Researcher: A phenylalanine sits beside a proline on one of the target's loops, at a site that also takes in several helices. The target is a YqcC-like domain-containing protein, and the binder is an antibody Fv.

Target: MKLLLVELKQQLKKYSLWQQHAPDAAALSSQQPFAVDTLEPQEWLQWIFIARMESLIEAGGDTPKGFEITPYFEEVWKLRPELAEVLTVLKQIDEAAK

Starting design: VH: QVQLQESGPGLVKPSETLSLTCTVSGFTSKSYWDHWVRQAPGKGLEWLGVIDNLGMKFYNTPFTSRLTISVDTSKNQFSLKLSSVTAADTAVYYCARQDSSGNIHWGQGTLVTVSS VL: EIVLTQSPDFQSVTPKEKVTITCRASQSVDIFLHWYQQKPDQSPKLLIKHASTLVSGIPSRFSGSGSGTDFTLTINSLEAEDAATYYCQQSWFGPGTFGQGTKLEIK

Folding the sequences together gives this model.
Amino acid sequence: MKLLLVELKQQLKKYSLWQQHAPDAAALSSQQPFAVDTLEPQEWLQWIFIARMESLIEAGGDTPKGFEITPYFEEVWKLRPELAEVLTVLKQIDEAAK
Amino acid sequence: QVQLQESGPGLVKPSETLSLTCTVSGFTSKSYWDHWVRQAPGKGLEWLGVIDNLGMKFYNTPFTSRLTISVDTSKNQFSLKLSSVTAADTAVYYCARQDSSGNIHWGQGTLVTVSS
Amino acid sequence: EIVLTQSPDFQSVTPKEKVTITCRASQSVDIFLHWYQQKPDQSPKLLIKHASTLVSGIPSRFSGSGSGTDFTLTINSLEAEDAATYYCQQSWFGPGTFGQGTKLEIK
Repeated sequence: MKLLLVELKQQLKKYSLWQQHAPDAAALSSQQPFAVDTLEPQEWLQWIFIARMESLIEAGGDTPKGFEITPYFEEVWKLRPELAEVLTVLKQIDEAAK
Repeated sequence: QVQLQESGPGLVKPSETLSLTCTVSGFTSKSYWDHWVRQAPGKGLEWLGVIDNLGMKFYNTPFTSRLTISVDTSKNQFSLKLSSVTAADTAVYYCARQDSSGNIHWGQGTLVTVSS
Repeated sequence: EIVLTQSPDFQSVTPKEKVTITCRASQSVDIFLHWYQQKPDQSPKLLIKHASTLVSGIPSRFSGSGSGTDFTLTINSLEAEDAATYYCQQSWFGPGTFGQGTKLEIK
């Protein structure tokens, strides 16, 4: 998992999807799936998924399991074929979470 | 008014698969989280897993190998399958739907007994 | 795994008194902690979301506080109808794990 998160960050940076400044606290507290009302797909990945996953790994060492996130990104990026490499990493993350 | 109803067999034999469906009525939002929670007799609440309308899902760690949750958005239904059950899986099973405002709507619960 | 530990497991309380229930998370969950009430033979009911936000329709005698790892549910003036079991729940990663519960009884 840890190496896959490093690769995911690299892919997000490669496609200019990585931000330097966090969204505000209200946006990060959205109660909608993937924060679709307040965050772009890549913002959810950076500021919710990656940030919280790394926090869990740093605190306990055990990787969270039993999650699947790729179907959302396959839909919202279906017209962005240049992001196929990012989707490949997301599929590897879902497989590692089994 | 929003209503959730669990349905499925109340008795399941050991080693078989427990299967439940939750039917939702009176709910019009397209953004939601669908939860399964259980409670063994005299015990606390145990979260099993969640699936949303966009395909994200999370299972509680002890159940990752046995649990499948699915959603059928066209039927306003979601389901639970728990494989290889034992007597320890005897519980009241609750379905719940959380809307985009954070309000949560619960079914009334259904007792499933695992016994020979 | 994020473990939530409640204290006390059980409390017998006189009406009109203040009740405090605590929840400790094994690691930070920021403000993503929620409180539920469950009466016998009933479905759980959400009281407090995001540590301190009172859910619409819940009496103002209920309040929540805390962030990170230490959280508190307070009932300022206990009423007989508040006899129930109370659960904390975290939603930091994956919506979902519960504390073991705190049962309140009325003297």

How do they meet?

Modeller: Heavy Leu54 and Met56 rest against that residue, target Phe34, while light Phe93 lies among target Phe49, Arg52, Met53, Leu56 and Pro64. Numbering runs sequentially along each chain, without an antibody scheme. All structures and outcomes here are computed and would need experimental confirmation.

Researcher: The first round makes heavy K57N and light Q27Y. How does binding shift, if at all?

Modeller: It shifts upward in the prediction, making this the current lead. Heavy Asn57 keeps the backbone pairing with target Glu68 and trades a salt bridge for hydrogen bonds. Light Tyr27 still touches target Leu56 and Ala59, and adds packing and hydrogen bonds with Ser55. A ring with a hydroxyl plausibly suits that partly polar helix, though either mutation could be responsible.

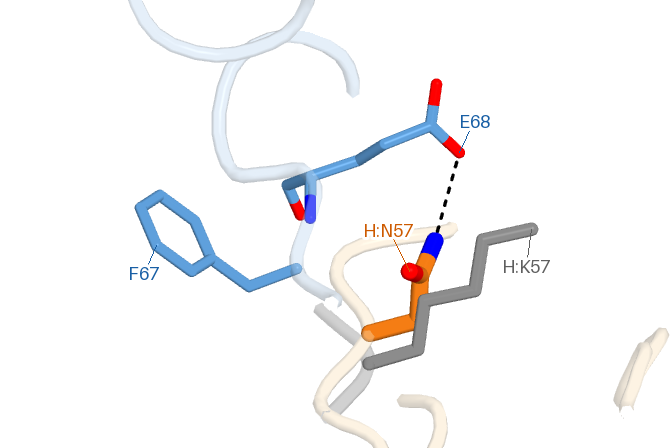
Heavy K57N beside target Phe67 and Glu68, with the old side chain gray, the new one orange and target residues blue. The close-ups each come from a single predicted structure, whose polar contacts are dashed; the text goes by what most predictions agree on, which may be fewer bonds.

Researcher: Would you keep or drop heavy L54E and S100D with light F32L and W92D?

Modeller: Drop them; predicted binding suffers badly. In the current lead, heavy Leu54 touches target Tyr72 and Glu75, and both light-chain rings lie against target Arg52. The variant has no reliable pose, but removing those rings and putting an acid near Glu75 may both hurt.

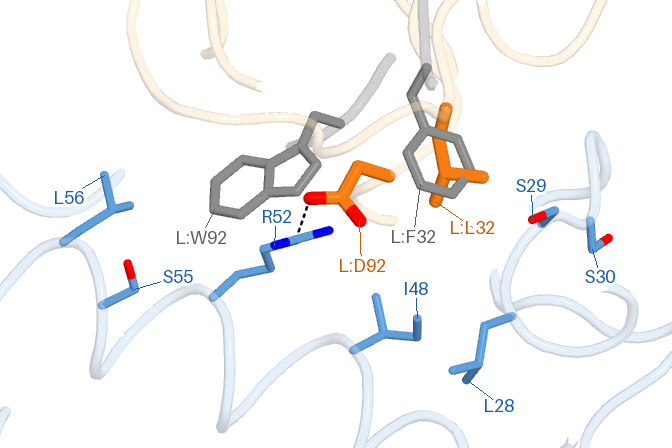
Light W92D and F32L with target Ser29, Arg52 and Leu56.

Researcher: Do heavy D52E, D99E and S100F with light W92M improve affinity?

Modeller: No, predicted affinity drops sharply. Beforehand, the backbone of heavy Ser100 bonds to target Gln32, and light Trp92 covers target Arg52 and Leu56. The new contacts are uncertain, so crowding at the glutamine and loss of the broad indole surface are only possible explanations.

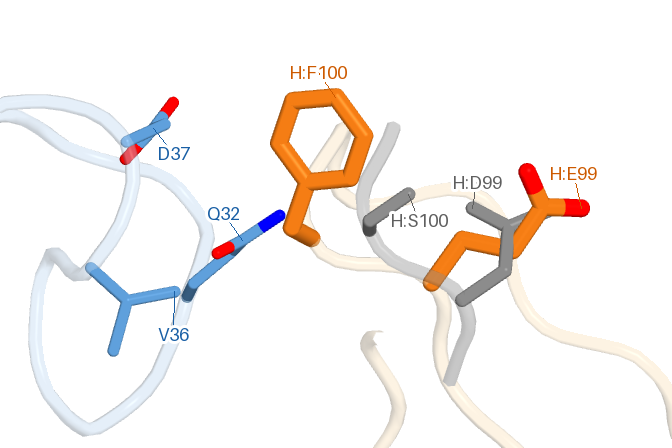
Heavy S100F and D99E laid onto the earlier pose, near target Gln32, Val36 and Asp37.

Researcher: Do heavy D52S and N57K leave binding unchanged?

Modeller: Yes, about unchanged as modelled, so the current lead stays. Heavy Asp52 only grazes target Phe34 and Tyr72, and serine makes no lasting contact. Heavy Lys57 regains the salt bridge to target Glu68 and retains the backbone pairing, suggesting that either lysine or asparagine can partner this acid.

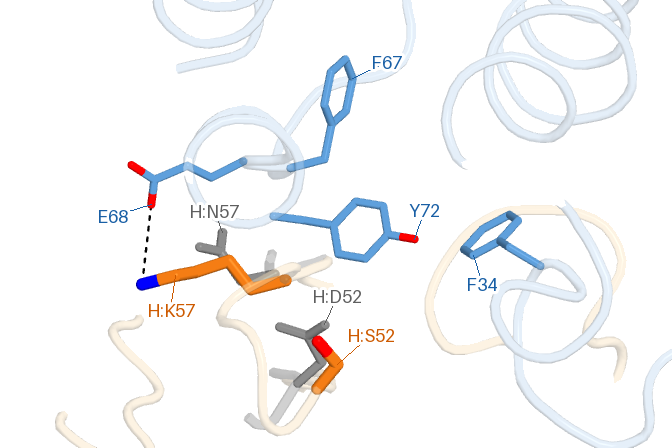
Heavy N57K and D52S with target Phe34, Glu68 and Tyr72.

Researcher: Determine whether binding rises after heavy D99L and S100I with light Y27P and F93Y.

Modeller: No, it is predicted to fall steeply, and no dependable pose emerges. Proline cannot reproduce light Tyr27's hydrogen bonds to target Ser55, and tyrosine at light 93 may bury a hydroxyl among nonpolar target side chains. The heavy mutations also put greasy groups beside polar target Gln32.

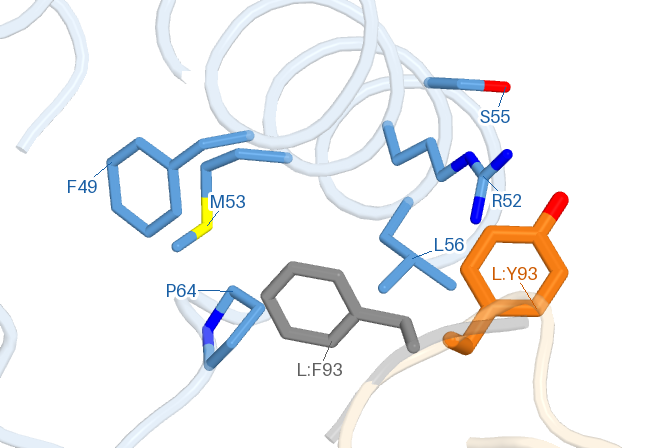
Light F93Y laid onto the earlier pose, among target Phe49, Met53, Leu56 and Pro64.

Researcher: How does binding shift with heavy G55L and D99P plus light S91T and F93L?

Modeller: It shifts far downward in the prediction. Of the original residues, only light Phe93 makes substantial contact, and leucine may fill its hydrophobic patch poorly. Removing a glycine and adding a proline could also distort the heavy loops, but the variant's placement is too uncertain to tell.

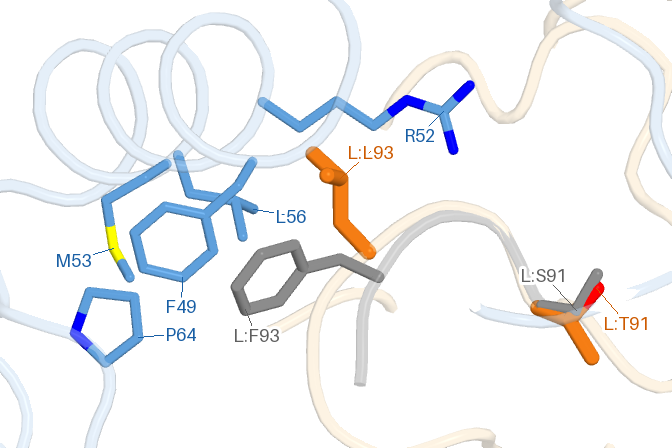
Light F93L and S91T laid onto the earlier pose, near target Phe49, Arg52 and Met53.

Researcher: Keep or drop heavy S100L and G102Y with light W92E and F93S?

Modeller: Drop them; computed binding is much weaker, with no settled pose. Light Trp92 and Phe93 together cover the target helix around Arg52 and Leu56, and glutamate and serine probably cannot replace that surface. Added heavy-chain bulk near target Gln32 may contribute.

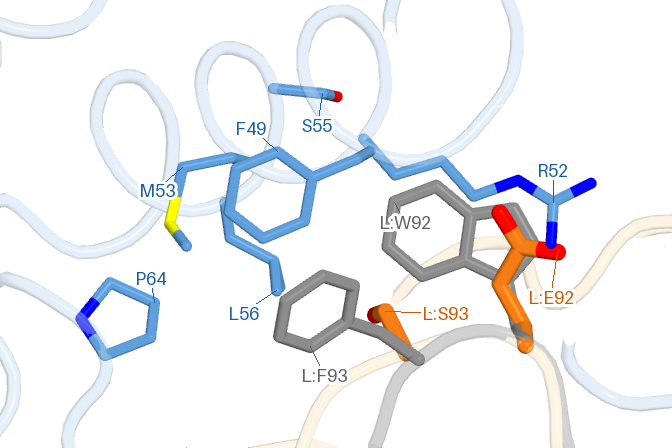
Light F93S and W92E laid onto the earlier pose, against target Arg52, Met53 and Leu56.

Researcher: Does heavy G55L with light F32E improve affinity?

Modeller: No, expected affinity drops a long way. Light Phe32 rests on target Ser29 and Arg52, while heavy Gly55 only brushes target Glu68 and Pro71. Glutamate might seem a natural partner for arginine, but no trustworthy pose supports that pairing. Either the lost ring or the lost glycine flexibility could matter.

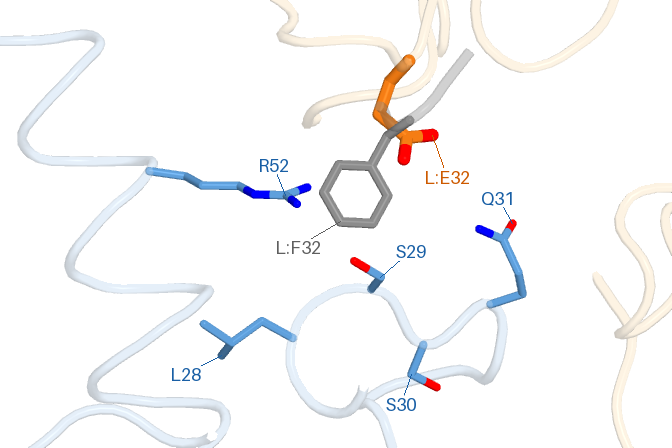
Light F32E with target Leu28, Ser29 and Arg52.

Researcher: Do heavy L54V and light H50L leave binding unchanged?

Modeller: Yes, predicted binding is about the same, and neither is carried forward. Heavy Val54 touches target Tyr72 and Glu75 just as leucine does. Light Leu50 stays against target Gln31 but loses histidine's hydrogen bond to the target Ser29 backbone, so that bond seems dispensable.

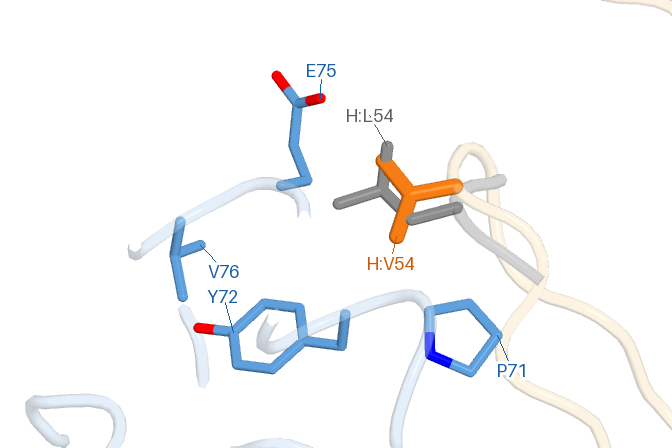
Heavy L54V beside target Tyr72 and Glu75.

Researcher: Determine whether binding rises after heavy N53D and Y59L.

Modeller: Yes, it rises in the prediction, and this becomes the current lead. Heavy 53 has no stable target contact before or after, and heavy Leu59 keeps tyrosine's packing and backbone pairing with target Gly66. Heavy Asn57 even loses a hydrogen bond to the target Glu68 backbone. The contacts don't explain the gain.

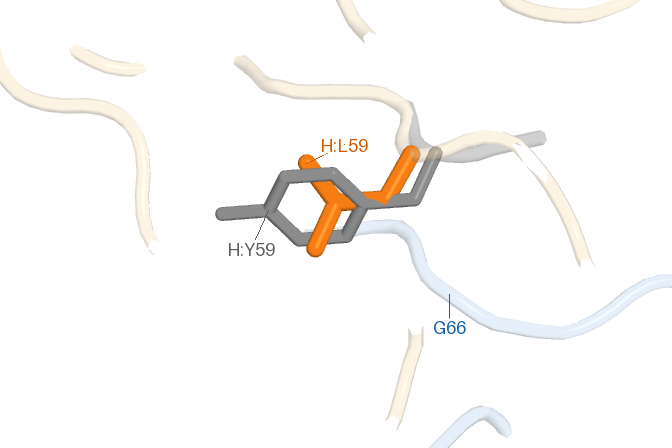
Heavy Y59L beside target Gly66.

Researcher: How does binding shift with heavy S31D and light F32Y?

Modeller: Sharply downward, as modelled. Light Tyr32 hydrogen-bonds to the target Leu28 backbone but gives up phenylalanine's packing against target Ser29 and Arg52. Heavy Asp31 settles against target Val36, while heavy Phe58 leaves target Trp44 and heavy Asp99 loses its backbone bond to target Gln32. The new contacts apparently fail to repay those losses.

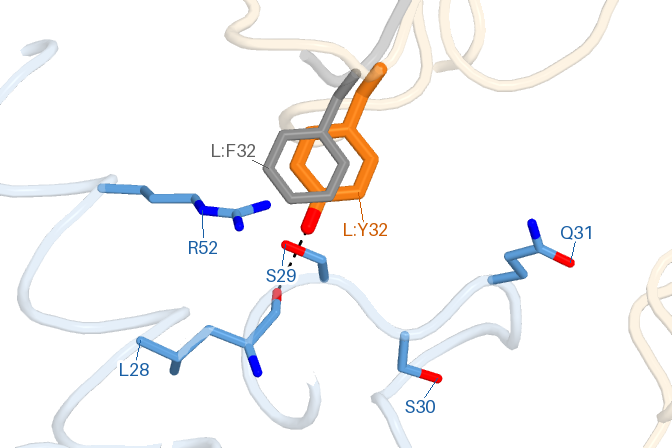
Light F32Y with target Leu28, Ser29 and Arg52.

Researcher: Would you keep heavy W33E and N57K or drop them?

Modeller: Drop them; predicted binding suffers greatly. Heavy Trp33 covers target Gln32 and Pro33, whereas glutamate reaches only Pro33. Despite some gains elsewhere, the same heavy Phe58 and Asp99 contacts disappear. Heavy Lys57 restores its salt bridge and appears tolerated in an earlier round, so suspicion falls on the charge beside the nonpolar proline.

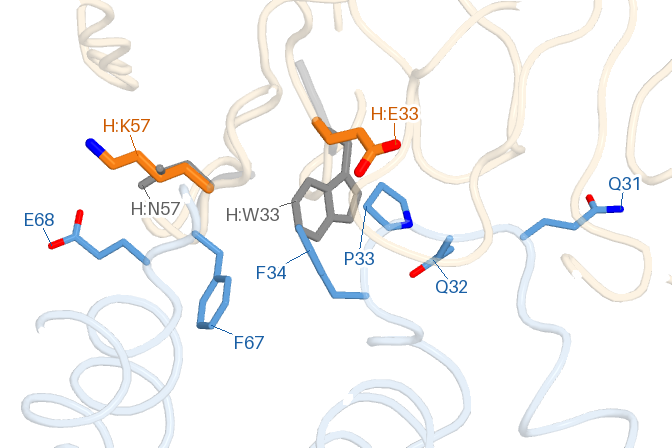
Heavy N57K and W33E with target Gln32, Pro33 and Glu68.

Researcher: Do heavy N57D and S100R with light F32L and F93I improve affinity?

Modeller: No, computed affinity drops heavily, and the variant cannot be placed reliably. Heavy Asn57 hydrogen-bonds to target Glu68, which aspartate could repel. The light chain also loses the rings that meet target Arg52 and Met53, and smaller aliphatic side chains may fit there less well.

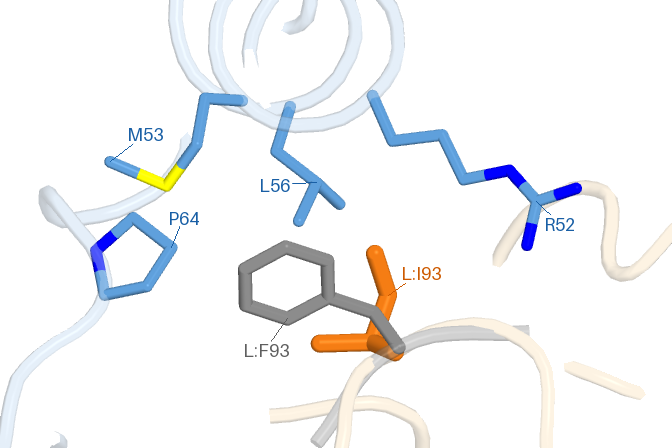
Light F93I laid onto the earlier pose, near target Met53, Leu56 and Pro64.

Researcher: Do heavy L54N, N57D and G102E with light F32R leave binding unchanged?

Modeller: No, predicted binding goes far down. Without a credible pose, I can only infer charge conflicts: light Arg32 would face target Arg52, and heavy Asp57 would face target Glu68. Heavy Asn54 would also offer target Tyr72 less nonpolar surface than leucine does.

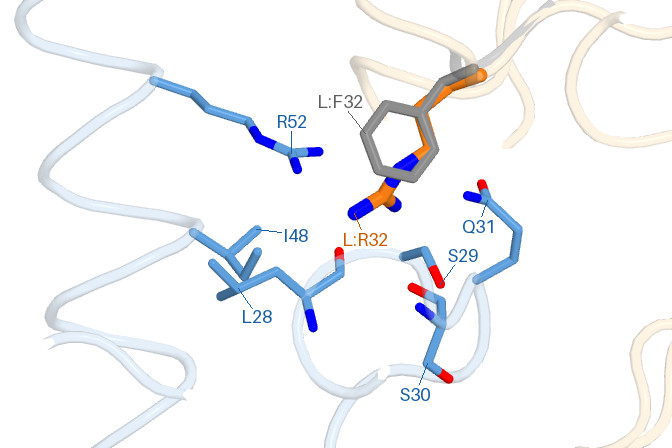
Light F32R laid onto the earlier pose, near target Ser29, Ile48 and Arg52.

Researcher: Determine whether binding rises after heavy W33A and D52S with light S91D and G94H.

Modeller: Yes, it is predicted to rise, and all four enter the current lead. Heavy Ala33 lets go of target Gln32 but still touches Pro33, and heavy Ser52 now meets target Phe34. Heavy Gln98 and Ser100 gain packing on that loop, although heavy Asp99 loses its backbone bond. Smaller side chains may let the loop settle closer. Light His94 reaches target Pro64, which glycine does not, and light Asp91 makes no persistent contact. No single mutation can take the credit.

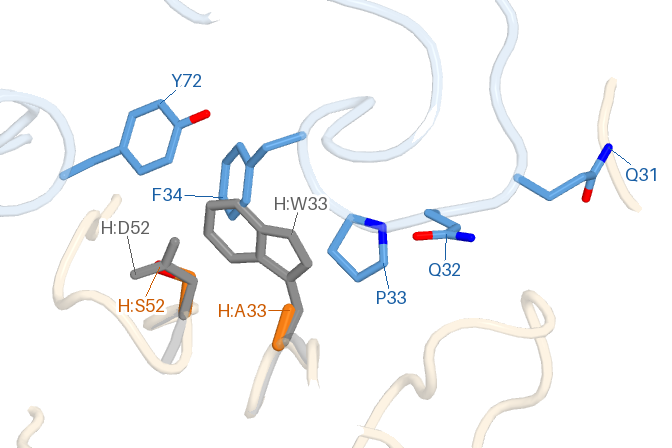
Heavy W33A and D52S with target Gln32, Pro33 and Phe34.

Researcher: How does binding shift with heavy A33K and S100K?

Modeller: It shifts steeply downward in the prediction, leaving no convincing pose. Heavy Ala33 and Ser100 sit against target Pro33 and Gln32 respectively. Long, charged lysines probably fit poorly against this uncharged stretch of loop.

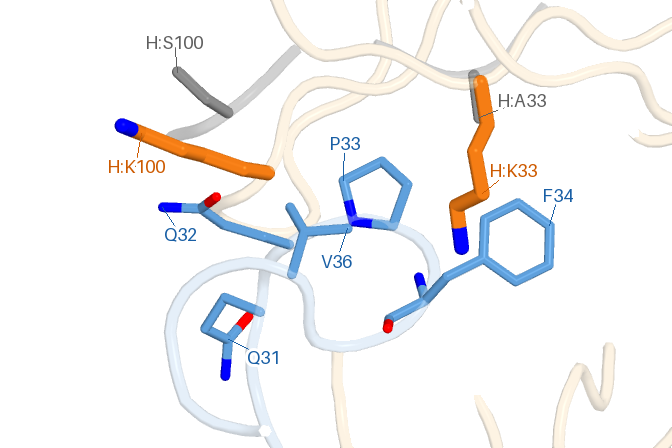
Heavy A33K and S100K laid onto the earlier pose, near target Gln32, Pro33 and Phe34.

Researcher: Which design is best overall?

Modeller: The one carrying heavy W33A, D52S, N53D, K57N and Y59L with light Q27Y, S91D and G94H. Its predicted binding is far better than the starting design's, and its interface is modelled with confidence.

Final design: VH: QVQLQESGPGLVKPSETLSLTCTVSGFTSKSYADHWVRQAPGKGLEWLGVISDLGMNFLNTPFTSRLTISVDTSKNQFSLKLSSVTAADTAVYYCARQDSSGNIHWGQGTLVTVSS VL: EIVLTQSPDFQSVTPKEKVTITCRASYSVDIFLHWYQQKPDQSPKLLIKHASTLVSGIPSRFSGSGSGTDFTLTINSLEAEDAATYYCQQDWFHPGTFGQGTKLEIK

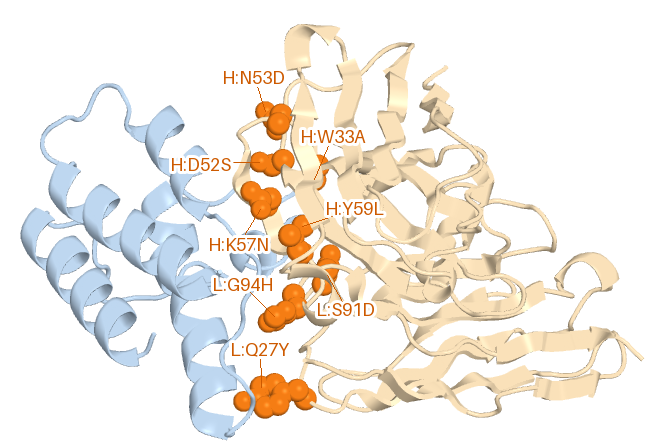
The whole final complex, with the target pale blue, the binder pale orange and side chains that differ from the start as orange spheres.

Researcher: What does this target want from a binder?

Modeller: The predictions favor aromatic rings along the target helix around Arg52 and Leu56: phenylalanine at light 32 and 93, tryptophan at light 92, and tyrosine at light 27 to reach target Ser55. Histidine at light 94 extends the contact at target Pro64.

They also favor backbone pairing of heavy 57 and 59 with target Glu68 and Gly66, with asparagine or perhaps lysine at heavy 57. Heavy Met56 and Phe58 supply nonpolar cover for target Phe34 and Trp44, and leucine or valine at heavy 54 meets target Tyr72. Small, uncharged residues at heavy 33, 52 and 100 suit the target loop around Pro33.

They argue against charge at heavy 33, bulk at heavy 100, like charges facing target Arg52 or Glu68, and replacing those light-chain aromatics, even with close relatives. Since every round combines mutations, each of these preferences remains an inference.